# Designing a nanobody against a Bacillus MinD family ATPase domain protein

Target sequence: MEYTTTCNLELSERFDYVTIDLEKQFFCIDVVNLQSNTAVLKISINLEKDETMVEGNIIQYDTLYIDTLLQGLKCIAQTCIDRNLRNQEELFAFLEEN

Starting nanobody, numbered sequentially: DVQLVESGGGLVQPGGSLRLSCAASGFTFSIRGMSWFRQAPGKEREFIGAIQWYSGGIYYAVSEKGRFTISRDNSKNTLYLQMNSLRPEDTAVYYCAAGYRLRVGRSAEDYKYWGQGTLVTVSS

Predicted starting complex, target first:
Amino acid sequence: MEYTTTCNLELSERFDYVTIDLEKQFFCIDVVNLQSNTAVLKISINLEKDETMVEGNIIQYDTLYIDTLLQGLKCIAQTCIDRNLRNQEELFAFLEEN
Amino acid sequence: DVQLVESGGGLVQPGGSLRLSCAASGFTFSIRGMSWFRQAPGKEREFIGAIQWYSGGIYYAVSEKGRFTISRDNSKNTLYLQMNSLRPEDTAVYYCAAGYRLRVGRSAEDYKYWGQGTLVTVSS
């Protein structure tokens, strides 16, 4: 049985890493809906403590979507640590070059 | 030099299956959201689905109704589209697309790089 996630992703979304703290391994991400240009979720990740927090209108999202979204965001956060990317501008430059 | 090269298209009978591949090069594949679109003759390009960077969430257009499966193999820099139970209305050129940084969505404007397309014809 194939698993299919259905969510607000049919709308375009952007993921802004508004806080990158490499020493604490702490990251804050805004999930921005591009149609409304508003942040619909705010996500905090602490990689050192393996803790996450999601704020916002979570009810409109499939639980599996949130889980898989967090996995992707953690991978980018780990990239920031591995490549010493200290802010969103450095992260975006790295992603554009790669 | 960024390249996305689709393959696997061809002629197939109704009810059949095809697996499309999209070989990517010239960028870090694993950190880009990827998508499949299609365009039938005389129609606008239509979103099929997207998969977030790494092996994140997979999102499908509502109209696909579980017949299509998107996957990625980051070790091979390849995006896949498995299509089952094909119908004549699935006849189209299928395009692979790679997103802008930290962005994924259903609009063509969300995608920076595009492949040349591969033709799928579903006919008896």

All structures and binding outcomes here are computed predictions, not measurements.

## I31L and L102A

Problem: Should I31L with L102A be considered a gain-of-binding mutant?

Solution: No, it is predicted to lose binding. Binder Ile31 rests on target Leu95, while Leu102 in CDR3 pairs backbones with target Phe15 and nestles among Phe15, Tyr17, Ile76, Leu91, Phe92 and Leu95. Alanine probably underfills this hydrophobic pocket, but the mutant cannot be placed reliably, and neither change is isolated.

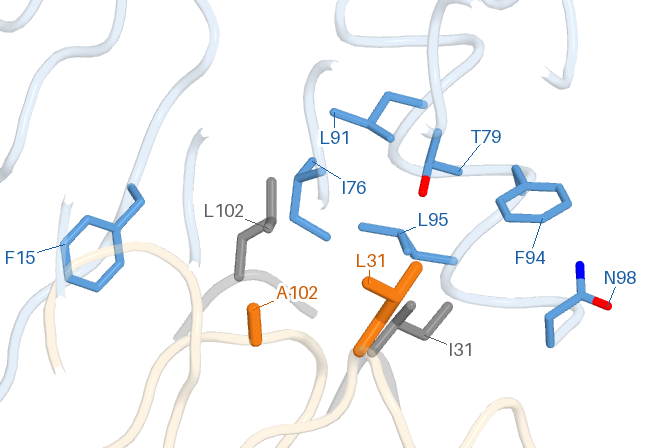
I31L and L102A overlaid on the earlier pose near target Phe15 and Leu95, with old side chains gray, new ones orange and target residues blue. The close-ups each come from a single predicted structure, whose polar contacts are dashed; the text follows the consensus of the predictions, so the two can differ.

## Q52S

Problem: What's the binding outcome of Q52S?

Solution: A predicted reduction. Binder Gln52 in CDR2 only grazes target Phe15, Tyr65 and Leu69, and the mutant's placement is uncertain, so contacts leave this unexplained.

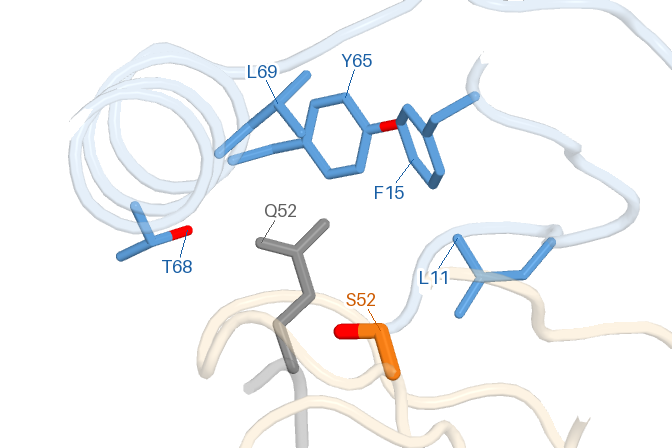
Q52S near target Phe15, Tyr65 and Leu69.

## I31Y and R101G

Problem: What do I31Y and R101G do to binding?

Solution: They leave predicted binding about unchanged, and the working design stays. In a shifted pose, binder Tyr31 adds packing on target Ile76 and a hydrogen bond to Thr79. Gly101 bonds to target Glu96 through its backbone but loses arginine's salt bridge and packing, so the changes may cancel.

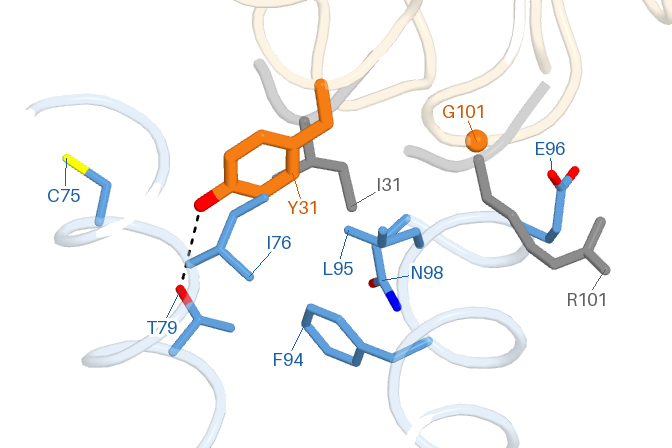
I31Y and R101G near target Ile76, Thr79 and Glu96.

## I31Y

Problem: Does I31Y alone compromise recognition of the target?

Solution: No, predicted recognition improves, and this becomes the working design. The larger aromatic side chain in CDR1 keeps target Leu95 and also reaches Phe94 and Asn98. This suggests R101G offsets the benefit in the previous mutant.

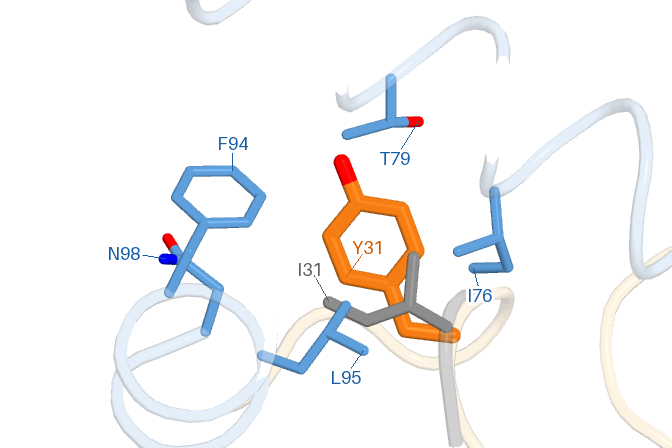
I31Y near target Phe94, Leu95 and Asn98.

## W53V

Problem: Is W53V a gain-of-binding change?

Solution: No, modelled binding falls. Binder Trp53 in CDR2 lies against target Phe15, Gly72 and Ile76, whereas valine holds no lasting contact. A broad ring likely suits the helix surface that glycine leaves open.

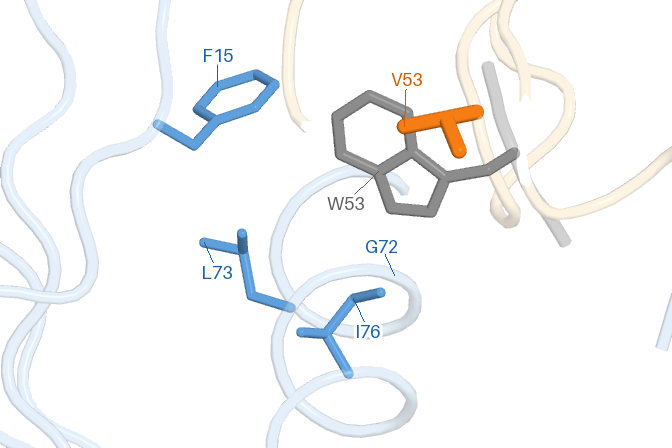
W53V near target Phe15, Gly72 and Ile76.

## R101P and V104H

Problem: What's the outcome of R101P with V104H?

Solution: A predicted improvement, and both carry forward. The pose shifts, and binder Pro101 touches target Leu95 and Glu96 without the salt bridge. Binder His104 keeps valine's backbone pairing with target Glu13 and adds a hydrogen bond and packing there. A polar ring may suit this acidic strand position, though either change could be responsible.

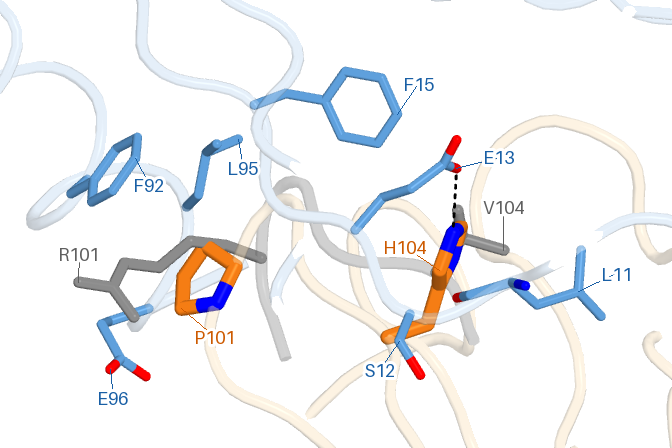
R101P and V104H near target Glu13, Leu95 and Glu96.

## Y31F and G105I

Problem: What do Y31F and G105I do to binding?

Solution: They greatly impair predicted binding. Binder Phe31 still meets target Ile76 and Leu95, and Ile105, like glycine, only brushes target Ser12 and Leu34. These contacts explain little, but the pose moves and binder Tyr54 loses its hold on target Phe15 and Tyr65.

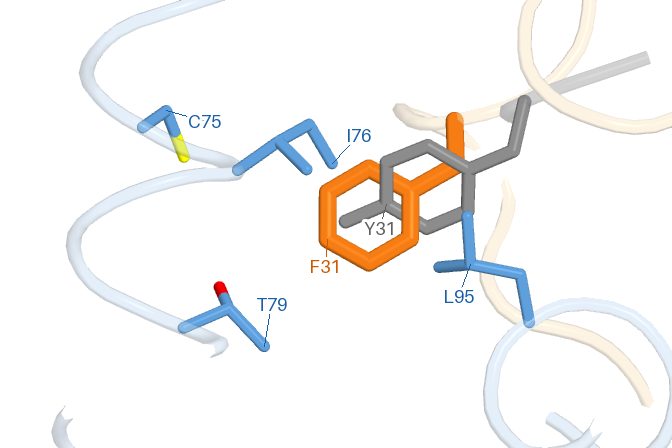
Y31F near target Ile76 and Leu95.

## L102A and R103S

Problem: Do L102A and R103S compromise recognition?

Solution: Yes, predicted recognition suffers badly, and no reliable pose emerges. Serine removes a positive charge near target Arg14, but probably also arginine's packing on Leu34. Any electrostatic relief may be outweighed by shortening the binder's pocket-filling Leu102.

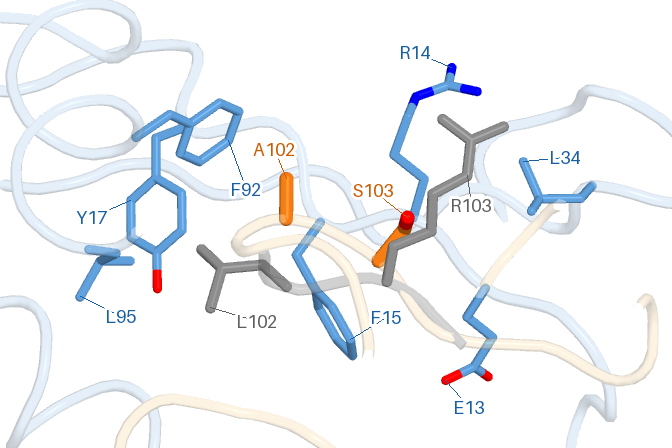
L102A and R103S near target Arg14, Leu34 and Phe92.

## Q52S and S55G

Problem: Should Q52S with S55G count as gaining binding?

Solution: Yes, a gain is predicted, and both join the working design. Binder residue 52 stops packing on target Tyr65, and residue 55 trades a backbone hydrogen bond to target Tyr3 for a faint touch on Thr68. Those losses do not explain a gain. Since Q52S alone fares worse in the starting design, glycine's flexibility or the intervening changes may matter.

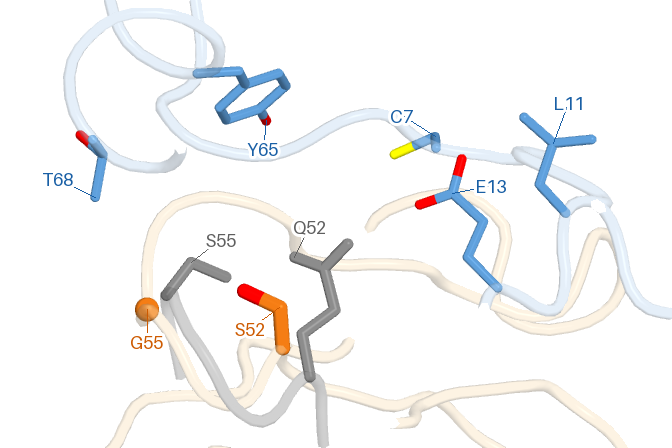
Q52S and S55G near target Tyr65 and Thr68.

## P101F and D110Y

Problem: What's the binding outcome of P101F with D110Y?

Solution: A computed reduction. Binder Phe101 keeps target Phe92 and Leu95 but loses Glu96, while Tyr110 swaps a hydrogen bond to target Ser12 for packing on Ser12 and Leu34. Binder Leu102 slips off Leu95, perhaps because the added bulk crowds CDR3.

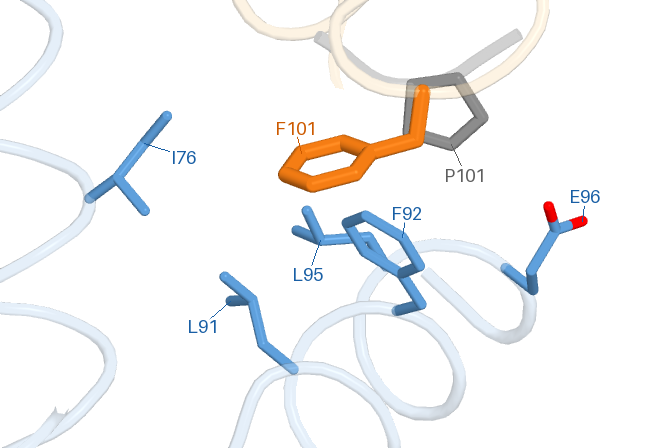
P101F near target Phe92, Leu95 and Glu96.

## P101R and H104V

Problem: How do P101R and H104V affect binding?

Solution: They are expected to impair it. Binder Arg101 retains proline's partners, but Val104 loses histidine's hydrogen bonds to target Glu13. Binder Leu102 also loses its backbone pairing with target Phe15, suggesting that CDR3 loosens from the strand.

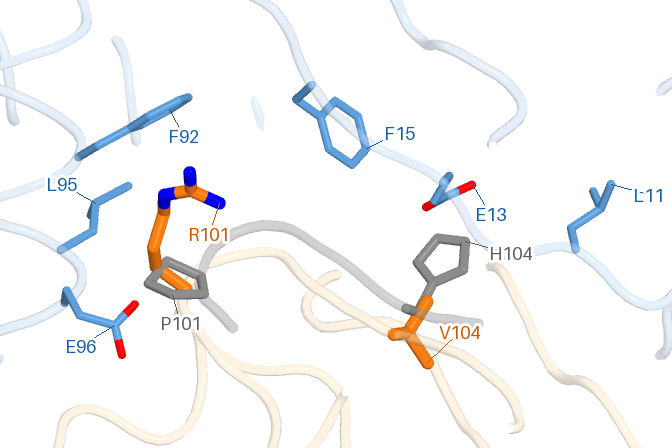
P101R and H104V near target Glu13, Phe15 and Glu96.

## Y59F and P101A

Problem: Do Y59F and P101A compromise recognition?

Solution: No, modelled recognition improves, and both are kept. Binder Phe59 settles against target Leu11 and Ser12, whereas tyrosine makes only glancing contacts. Ala101 preserves proline's packing and adds a backbone hydrogen bond to target Glu96, plausibly through the amide hydrogen that proline lacks. Neither change earns the credit alone.

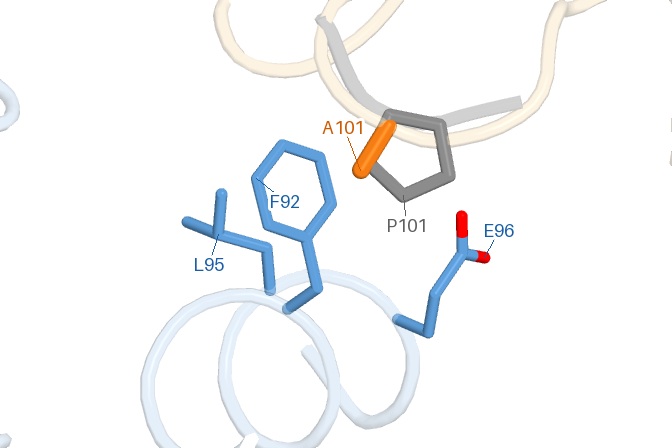
P101A near target Phe92, Leu95 and Glu96.

## R103K and G105R

Problem: Is R103K with G105R a gain-of-binding mutant?

Solution: No, it loses predicted binding. Binder Arg103 leans on target Arg14 and Leu34 despite the like charges, and lysine holds neither. Binder Arg105 reaches Leu34 instead, but the pose shifts and Leu102 loses its backbone bond to target Phe15, which may explain the decline.

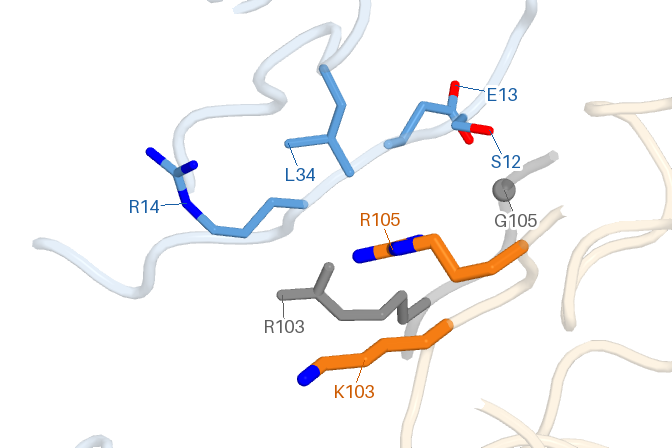
R103K and G105R near target Arg14 and Leu34.

## L102A

Problem: What's the binding outcome of L102A alone?

Solution: A large predicted reduction. Alanine keeps the backbone bond to target Phe15 and contact with Phe92, but loses packing against Phe15, Tyr17, Ile76 and Leu95. Backbone pairing apparently cannot compensate for an underfilled pocket.

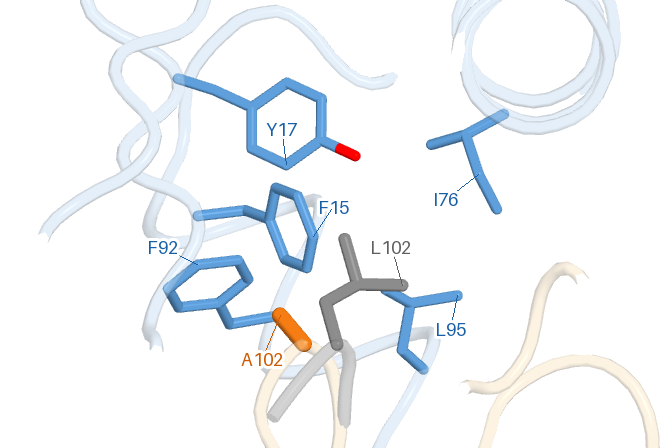
L102A near target Phe15, Tyr17, Ile76 and Phe92.

## G56R

Problem: What does G56R do to binding?

Solution: It leaves computed binding essentially unchanged and is not kept. Binder Gly56 skims target Tyr65 and Thr68, while arginine lies against Leu64 and Thr68. The cost of ordering a long side chain may offset the added contact.

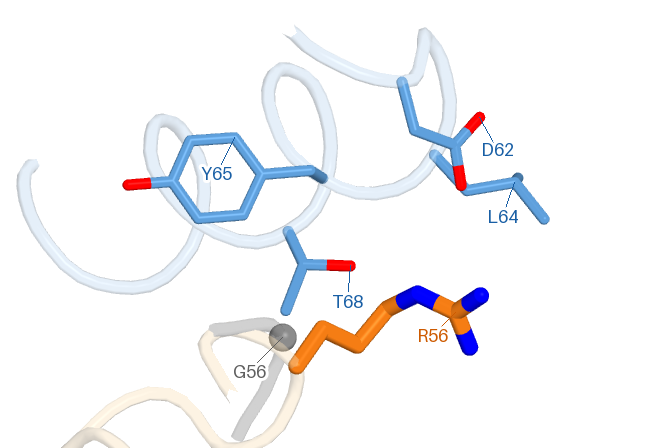
G56R near target Leu64, Tyr65 and Thr68.

## D110V

Problem: Does D110V compromise recognition?

Solution: Yes, predicted recognition is compromised. Binder Asp110 hardly reaches target Leu34, and valine finds no stable partner. Yet binder Leu102 loses its bond to target Phe15 and packing on Tyr17, so aspartate may help shape CDR3.

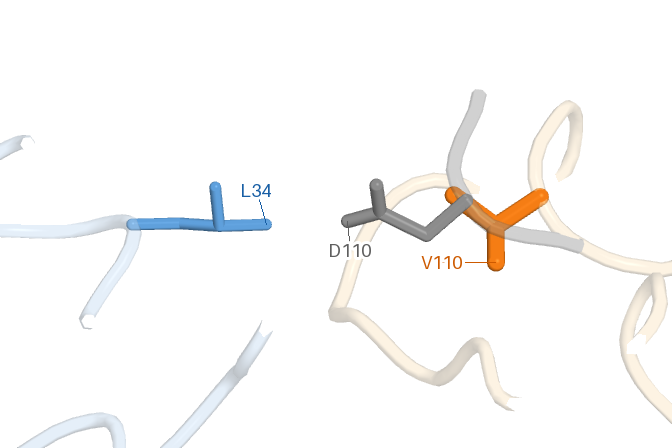
D110V near target Leu34.

## A101R and L102G

Problem: Should A101R with L102G be considered a gain in binding?

Solution: No, predicted binding drops sharply. Binder Arg101 reproduces alanine's contacts, but Gly102 loses both the pocket and the backbone pairing with target Phe15. Given the result for L102A alone, removing leucine is the likelier cause.

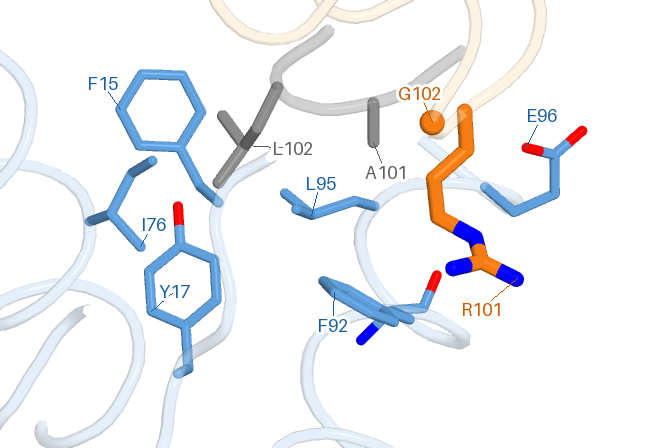
A101R and L102G near target Phe15, Phe92 and Glu96.

## What this target wants

The best design carries I31Y, Q52S, S55G, Y59F, R101A and V104H, and is predicted to bind far better than the start, with a confidently modelled interface.

Final sequence: DVQLVESGGGLVQPGGSLRLSCAASGFTFSYRGMSWFRQAPGKEREFIGAISWYGGGIFYAVSEKGRFTISRDNSKNTLYLQMNSLRPEDTAVYYCAAGYALRHGRSAEDYKYWGQGTLVTVSS

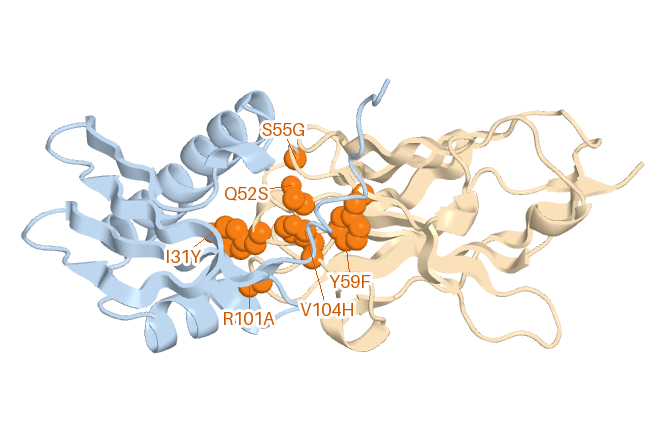
The final complex, with the target pale blue, the binder pale orange and side chains differing from the start as orange spheres.

The predictions favor a CDR3 that pairs backbones with target Glu13 and Phe15 while its Leu102 fills the hydrophobic pocket. Around that anchor, they favor compact alanine at 101 and hydrogen-bonding histidine at 104, though each arrives alongside another change. The binder's aromatic Tyr31 and Trp53 cover the target helices, and its Phe59 meets target Leu11. Basic binder residues complement acidic sites, with Arg32 and Lys112 bridging to target Glu96, and Arg106 to target Glu10.

The predictions disfavor shrinking binder Leu102 or Trp53, placing glycine at 101, or replacing Asp110 with valine. Bulky residues at 105 also look unfavorable, though they appear only in paired changes.